Designing an antibody Fv against archaeal ribosomal protein eL13

This site mixes charge with hydrophobic surface. One helix presents glutamates and arginines among nonpolar side chains, next to short strands and the N-terminal loop. A binder must cover the nonpolar patches without stranding the polar groups between them. The target is large ribosomal subunit protein eL13 from a Candidatus Bathyarchaeota archaeon.

Target sequence: MSIKAVVYRGRRKRFGKGFSVGELKAAGLSVREALALKIPVDVRRRTSHEENIRVLREYIAIVSRKEGLKEPAPSIGSGGSD

Starting Fv: VH: QVQLVQSGAEVKKPGSSVKVSCEASGVTDNYYTISWVRQAPGQGLEWMGGIMLIVGIANYAQKFQGRVTITADGLTSTVYMELSRLRSEDTAVYFCARRQLYPSSNDRERMIWGQGTMVTVSA VL: DIQMTQSPSSLSASVGDRVTITCRASQSISSYLNWYQQKPGKAPSLLIFSASTLQSGVPSRFSGSGSGTDFTLTISSLQPEDFATYYCQQDYFTPLTFGQGTKVEIK

This is the structural model for those sequences.
């Protein structure tokens, strides 16, 4: 149960195996970081779609803001004013 | 067709909490978010937070961090927003809104709004 | 956070007038910009998404344009039912943010 990448075959939009390395990089993630966040990765796909990057950014924002709830709040990564 | 129905109007005292529900009908998958947006009388629209249903995790606007909790019940397709430590300036209409994560180019239901819930905070 | 600045705050116009409302984002939002119409006592209603795409059922007198930071909503021939408040909203990155609104009054 995770976010999915979209891919295109001709005009047809479908869910693919995972986010490309280029899409991860554009969202500020390494492959290692993506796997730690349970993001599916497709290291063989070379395309980069803005809609996938946008979904990645929204997901990252949600999972990194989770620390503001009842859990202990480590000061790791984005301590920003999001 | 997706429809969002919110719980009824509430009158609350300062210092208390309110929990507003947003029940979705016609939903076929979990690839959407539910946002909560409020509007004080005569004022604009203010995003409070949202929940991504595919993972069940919420995020909140900084202004409301620590006072708002958004949760979901996947069995009933209902999302809840609870706002604590109410003050008079929390008097507003509270809307839920559904946004698709993977909209098609011709999706008539890309953004669906509930009818709103009036919450009045007064002594 | 992405700030959305709408102009004007209000306007009065006659039936048949061309109305233009502008919205500026504090940073590029590509084309991820929505326009809403809201009538008193009602929820906002989506008019335009992706800056320029009309929502199904919206009259063709409404149009949207722009990308990046500068966006425009145009009503080509104002009708009595267009009395409402209009909001822009960026759909690029959370927190989702709205312009302050433009109240359109019909003379």
């Amino acid at each position: 149960m995770s976010i999915k990448a979209v891919v295109y075959r001709g005009r047809r939009k479908r869910f693919g195996k995972g986010f490309s390395v280029g899409e991860l990089k554009a969202a500020g993630l390494s492959v290692r970081e993506a796997l730690a966040l349970k993001i599916p990765v497709d290291v063989r796909r070379r395309t980069s779609h803005e809609e996938n990057i946008r979904v990645l950014r929204e997901y990252i924002a949600i999972v990194s803001r989770k620390e503001g709830l009842k859990e202990p709040a480590p000061s790791i990564g984005s301590g920003g004013s999001d | 067709q997706v429809q969002l129905v919110q719980s009824g109007a509430e009158v609350k005292k300062p210092g208390s909490s309110v929990k507003v529900s947003c029940e979705a009908s016609g939903v076929t998958d979990n690839y959407y978010t539910i946002s909560w947006v409020r509007q004080a009388p005569g004022q604009g629209l203010e995003w409070m937070g949202g929940i991504m249903l595919i993972v069940g995790i919420a995020n909140y606007a900084q202004k409301f961090q620590g006072r708002v909790t958004i949760t979901a019940d996947g069995l009933t397709s209902t999302v809840y927003m609870e706002l604590s430590r109410l003050r008079s300036e929390d008097t507003a209409v509270y809307f839920c809104a559904r946004r698709q994560l993977y909209p098609s180019s011709n999706d008539r239901e890309r953004m669906i709004w509930g009818q709103g819930t009036m919450v009045t905070v007064s002594a | 956070d992405i700030q959305m600045t709408q102009s004007p705050s209000s306007l009065s116009a006659s039936v048949g007038d061309r109305v233009t409302i502008t919205c500026r984002a504090s940073q590029s939002i590509s084309s991820y910009l929505n326009w809403y119409q809201q009538k008193p006592g009602k929820a906002p209603s989506l008019l335009i998404f992706s800056a320029s795409t009309l929502q199904s059922g919206v009259p063709s007198r409404f149009s949207g344009s722009g990308s990046g930071t500068d966006f425009t909503l145009t009503i080509s021939s104002l009708q009595p039912e267009d009395f409402a408040t209009y909001y822009c909203q960026q759909d690029y990155f959370t927190p989702l943010t709205f312009g302050q609104g433009t109240k359109v009054e019909i003379k």

Residues are numbered sequentially along each chain, not by an antibody convention. Every structure and binding effect described here is computed, not measured.

Trial 1. Light-chain T94G and P95R alter CDR-L3, where Thr94 grazes target Glu58 and Ala61, and Pro95 grazes target Arg65. According to the prediction, the pair makes the binder better at holding the target, and it becomes the running best. Arg95 packs against target Arg65 despite their like charges. Heavy-chain Tyr102 gains packing on target Glu51 and a hydrogen bond to target Asn52, although heavy-chain Tyr60 loses its backbone bond to Arg65. The benefit may therefore be partly indirect.

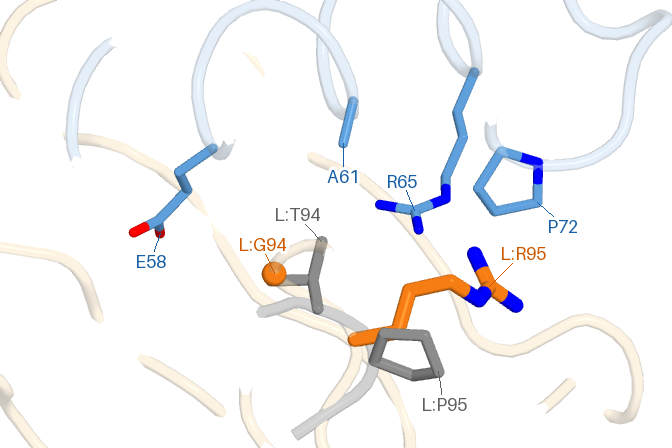
Light-chain T94G and P95R near target Glu58, Ala61 and Arg65, with old side chains gray, new ones orange and target residues blue. These views use one predicted model apiece and draw its polar contacts as dashes; the text counts only contacts that most of the models share.

Trial 2. Heavy-chain I54P changes a CDR-H2 residue that brushes target Met1, Ser2 and Ile3, and light-chain F93D changes a CDR-L3 residue that brushes target Ala61 and Pro72. The variant is expected to lose much affinity for the target. Pro54 packs on Met1, and Asp93 lies near target Glu58. The pose shifts, and heavy-chain Met52 and Val55 lose packing on the helix. Proline may distort CDR-H2, or the new carboxylate may suit its surroundings poorly.

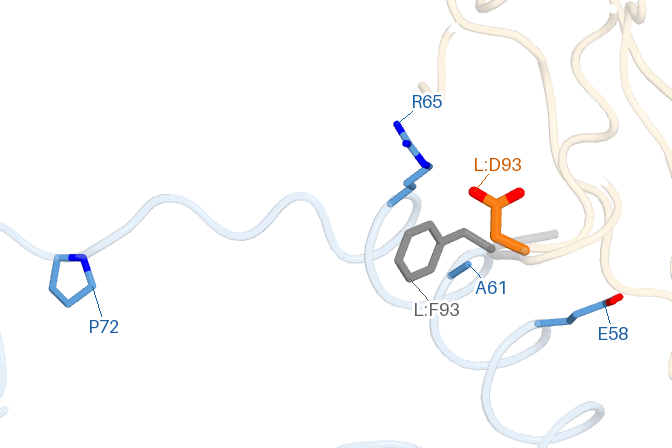
Light-chain F93D near target Glu58, Ala61, Arg65 and Pro72.

Trial 3. Heavy-chain V55M replaces a CDR-H2 contact with target Ser2 and Tyr59. Heavy-chain Y102F alters a CDR-H3 residue that packs on target Val6, Phe15, Glu51, Asn52 and Val55 and hydrogen-bonds to Asn52 and the Lys4 backbone. The substitutions greatly reduce predicted affinity. Phe102 keeps the packing and makes a backbone bond to target Lys13, but loses the tyrosine's bonds. The missing hydroxyl is a plausible cause, although Met55, now reaching target Met1, may contribute.

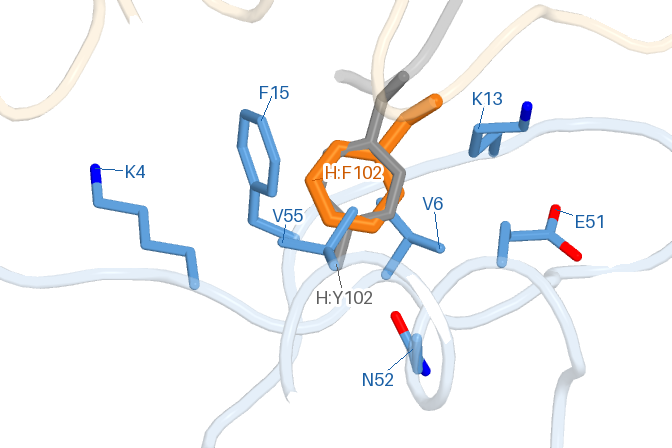
Heavy-chain Y102F among target Lys4, Val6, Phe15, Glu51, Asn52 and Val55.

Trial 4. Heavy-chain I57M and Y102H accompany light-chain G94Q. Ile57, in CDR-H2, packs on target Ile62 and Lys66, Tyr102 fills its pocket, and Gly94 skims target Glu58. Predicted binding after these changes is reduced. In a shifted pose, Met57 also reaches target Val63, and Gln94 packs on target Glu58 and Ala61. His102 hydrogen-bonds to target Glu51 and the Lys4 backbone but leaves Phe15 and Asn52, suggesting that a smaller polar ring fills the pocket incompletely.

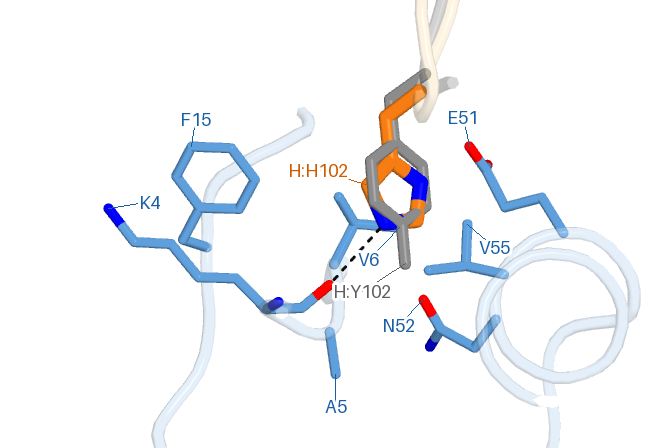
Heavy-chain Y102H among target Lys4, Val6, Phe15, Glu51 and Asn52.

Trial 5. Heavy-chain Y31V and I54F join light-chain Y32A. Tyr31, in CDR-H1, packs on target Lys4 and Phe15, and Ile54 brushes the N-terminus. Tyr32, in CDR-L1, hydrogen-bonds to target Glu50 and Arg57 and packs on Arg54. Relative to the running best, the modelled interaction is far weaker. The pose shifts, Val31 retains only Phe15, and Ala32 makes no lasting contact. Phe54 packs on target Ile3 and Lys4, apparently too little to replace the tyrosines.

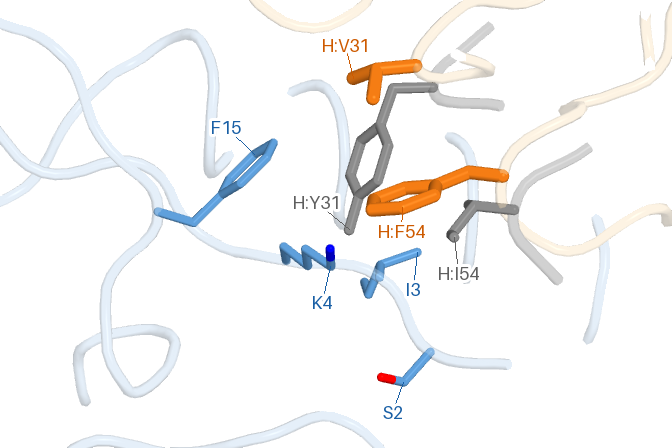
Heavy-chain I54F and Y31V beside target Ser2, Ile3, Lys4 and Phe15.

Trial 6. Heavy-chain I54M revisits the light N-terminal contact, while R99I and L101I alter CDR-H3 of the same chain. Arg99 forms a salt bridge with target Glu58, and Leu101 packs on target Val55. This binder is predicted to engage the target much less tightly than the running best does. Met54 packs on target Ser2 and Ile3, and Ile101 keeps its predecessor's contact, but the pose shifts. Ile99 cannot pair with Glu58, which probably accounts for part of the loss.

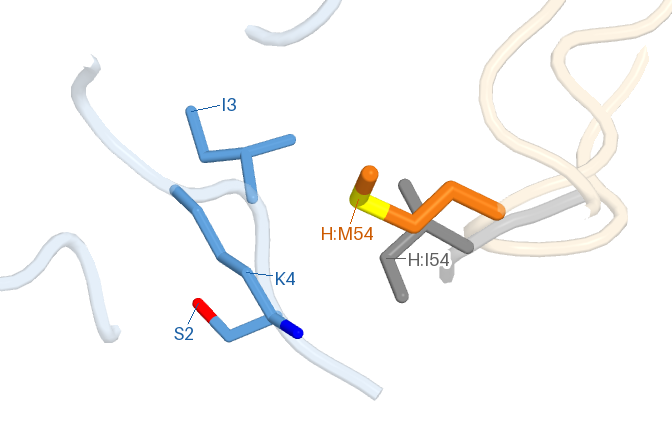
Heavy-chain I54M beside target Ser2, Ile3 and Lys4.

Trial 7. Heavy-chain Y31I and Y102R replace the tyrosines that both pack on target Phe15 and both contact target Lys4. According to the prediction, the binder becomes far worse at holding the target. In the altered pose, Ile31 packs on target Val55, and Arg102 packs only on target Glu51, without a salt bridge. A flexible, charged side chain seems a poor substitute for a ring in this partly nonpolar pocket.

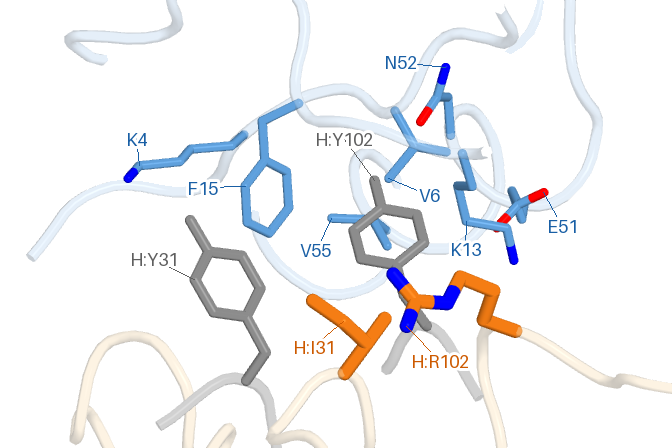
Heavy-chain Y102R and Y31I among target Lys4, Val6, Phe15, Glu51 and Val55.

Trial 8. Light-chain S30G alters CDR-L1, and light-chain D91E and Y92L alter CDR-L3. Asp91 forms a salt bridge with target Arg54, while Ser30 and Tyr92 have no persistent contact. The variant is expected to gain affinity and becomes the running best. Glu91 and Leu92 only graze target Arg54 and Arg57, respectively, and Gly30 touches nothing steadily. As the pose shifts, however, heavy-chain Tyr31 hydrogen-bonds to the target Ser2 backbone, the heavy-chain Leu101 backbone bonds to Arg54, and light-chain Phe93 packs on target Ala61. This reseating may outweigh the lost salt bridge, but no single substitution can be credited.

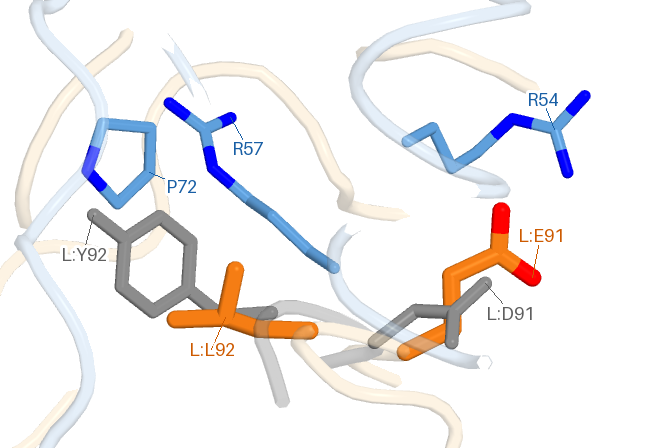
Light-chain Y92L and D91E near target Arg54, Arg57 and Pro72, with the old binder laid onto the new pose.

Trial 9. Heavy-chain I54P is combined with light-chain I29V and F93D. Ile54 now packs on target Met1, Phe93 packs on target Arg57 and Ala61, and Ile29, in CDR-L1, has no steady contact. The substitutions reduce predicted affinity. Pro54 keeps Met1, but Asp93 merely brushes target Ala61 and Arg65. The shifted pose gives light-chain Glu91 a salt bridge with target Arg54, which apparently cannot offset the lost packing and the broken bonds from heavy-chain Tyr31 and Tyr102 to target Ser2 and Asn52.

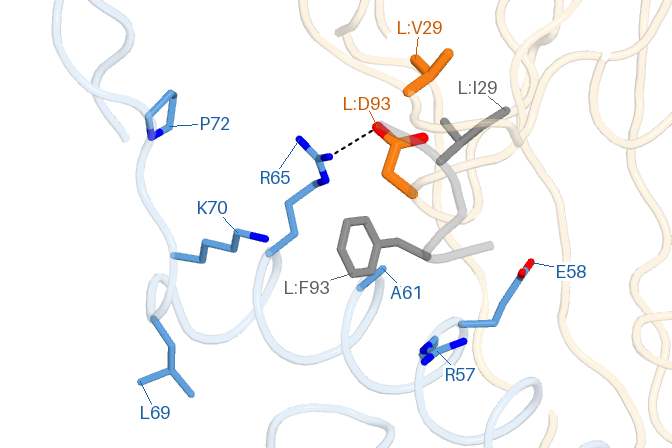
Light-chain F93D and I29V, with target Arg57, Glu58, Ala61 and Arg65.

Trial 10. Heavy-chain Y102T accompanies light-chain G30M and Y32F. Tyr102 occupies its pocket, Gly30 makes no steady contact, and Tyr32 hydrogen-bonds to target Glu50 and Arg57. Computed binding is sharply reduced. The pose shifts, and Thr102 packs only on target Val6. Met30 and Phe32 both pack on Glu50, but the hydrogen bonds of Tyr32 are gone. Threonine's hydroxyl probably sits on too short a side chain to stand in for that of Tyr102.

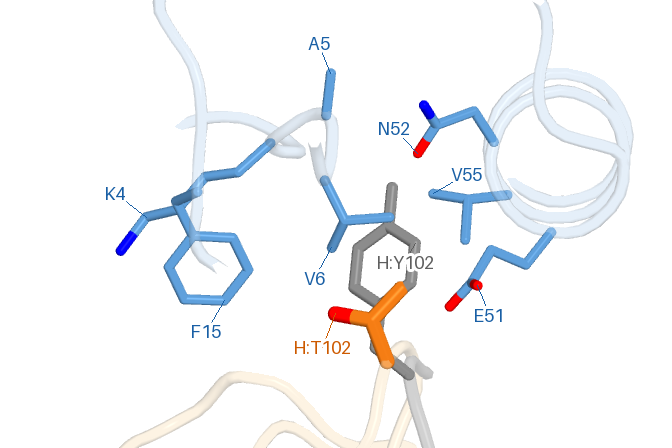
Heavy-chain Y102T among target Lys4, Val6, Phe15, Glu51 and Asn52.

Trial 11. Heavy-chain I54P and light-chain F93D return as a pair, replacing the contacts with target Met1 and with target Arg57 and Ala61. Relative to the running best, the predicted interaction is far weaker. The pose shifts, bringing Asp93 near target Glu71, where repulsion is possible, and CDR-H3 loses hydrogen bonds to target Asn52 and Lys13. Trial 9 differs only by light-chain I29V and loses less, although Val29 has no steady contact to explain why.

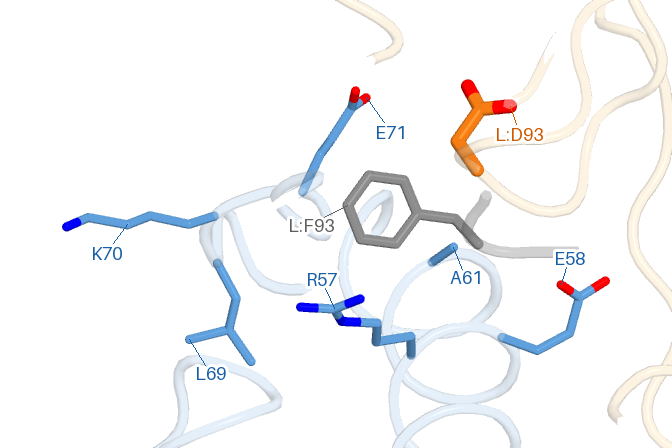
Light-chain F93D near target Arg57, Ala61 and Glu71.

Trial 12. Heavy-chain Y31N is paired with light-chain F93D. Tyr31 bonds to the target Ser2 backbone and packs on target Ile3, Lys4 and Phe15, while Phe93 rests on the helix. In the model, this binder engages the target less tightly than the running best does. Asn31 just reaches Phe15, and Asp93 forms a salt bridge with target Arg65. That charge pair seems insufficient to repay the loss of aromatic packing.

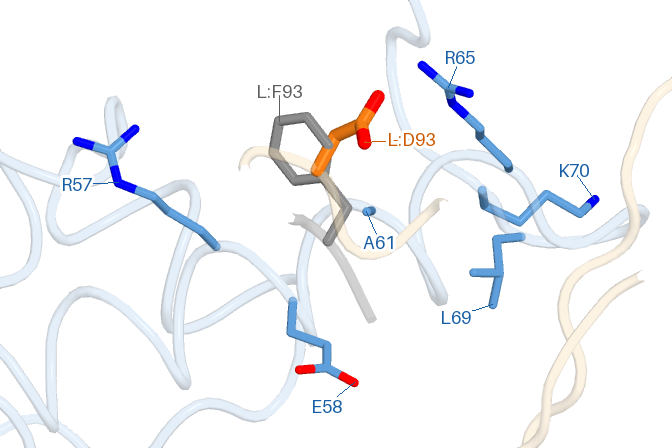
Light-chain F93D near target Arg57, Ala61 and Arg65.

Trial 13. Heavy-chain I54P and G56D both alter CDR-H2, where Ile54 packs on target Met1 and Gly56 has no lasting contact. According to the prediction, they make the binder far worse at holding the target. Pro54 keeps Met1 and Asp56 finds no partner, but the pose shifts and heavy-chain Tyr102 again loses its bond to target Asn52. Adding proline and removing glycine both restrict the backbone, so loop strain is a possible cause.

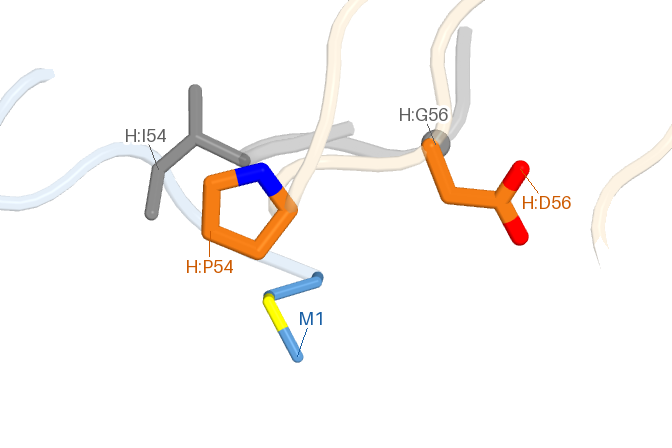
Heavy-chain I54P and G56D near target Met1, with the old binder laid onto the new pose.

Trial 14. Heavy-chain R110N removes a CDR-H3 positive charge close to target Arg54, and light-chain F93D replaces the ring on target Arg57 and Ala61. The variant is expected to lose affinity. Asn110 has no steady contact, Asp93 skims target Glu58 and Ala61, and light-chain Leu92 gains packing on target Pro74. Any relief of repulsion appears smaller than the cost of losing Phe93, although the two effects are not separated.

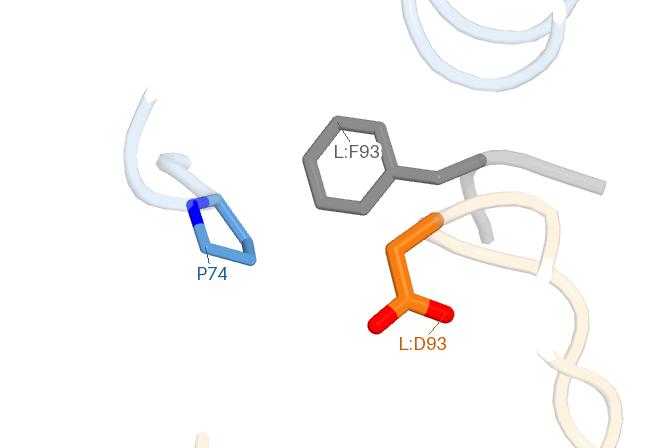
Light-chain F93D and target Pro74, with the old binder laid onto the new pose.

Trial 15. Heavy-chain Y102P replaces the pocket tyrosine, while light-chain S31Y and G94Y place rings where the old residues graze target Ile76 and Glu58, respectively. The substitutions greatly reduce predicted affinity. The variant cannot be placed on the target with confidence, so its contacts are unknown. Proline lacks tyrosine's reach and hydrogen-bonding ability, but the added light-chain bulk could also interfere.

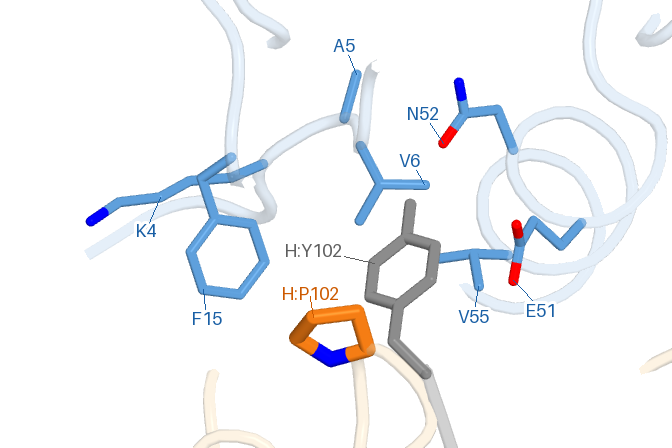
Heavy-chain Y102P near target Lys4, Val6, Phe15 and Asn52, with the variant laid onto the earlier design's pose.

The best design overall is that of trial 8, carrying light-chain S30G, D91E, Y92L, T94G and P95R on an unchanged heavy chain. It is predicted to bind far better than the starting Fv, with moderate confidence in its interface.

Final Fv: VH: QVQLVQSGAEVKKPGSSVKVSCEASGVTDNYYTISWVRQAPGQGLEWMGGIMLIVGIANYAQKFQGRVTITADGLTSTVYMELSRLRSEDTAVYFCARRQLYPSSNDRERMIWGQGTMVTVSA VL: DIQMTQSPSSLSASVGDRVTITCRASQSIGSYLNWYQQKPGKAPSLLIFSASTLQSGVPSRFSGSGSGTDFTLTISSLQPEDFATYYCQQELFGRLTFGQGTKVEIK

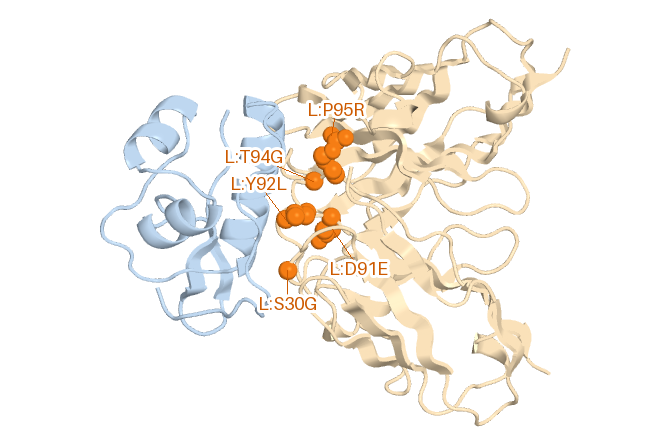
The final complex, with the target pale blue, the binder pale orange and side chains that differ from the start as orange spheres.

Because substitutions always come in groups, the preferences of individual positions remain inferences. The predictions favor tyrosine at heavy-chain 102, with a ring to cover target Val6, Phe15 and Val55 and the reach to bond with Asn52 and the Lys4 backbone. They also favor tyrosine at heavy-chain 31, against the target's N-terminus, and at light-chain 32, between target Glu50 and Arg57. Along the helix, the favored design pairs heavy-chain Arg99 with target Glu58, lays light-chain Phe93 on target Arg57 and Ala61, and covers target Tyr59 and Ile62 with nonpolar heavy-chain Met52, Val55 and Ile57.

The predictions disfavor combinations that replace these tyrosines, remove the charge at heavy-chain 99, or put proline at heavy-chain 54 or aspartate at light-chain 93. They leave room for change at light-chain 30, 91, 92, 94 and 95, provided that the aromatic anchors stay seated.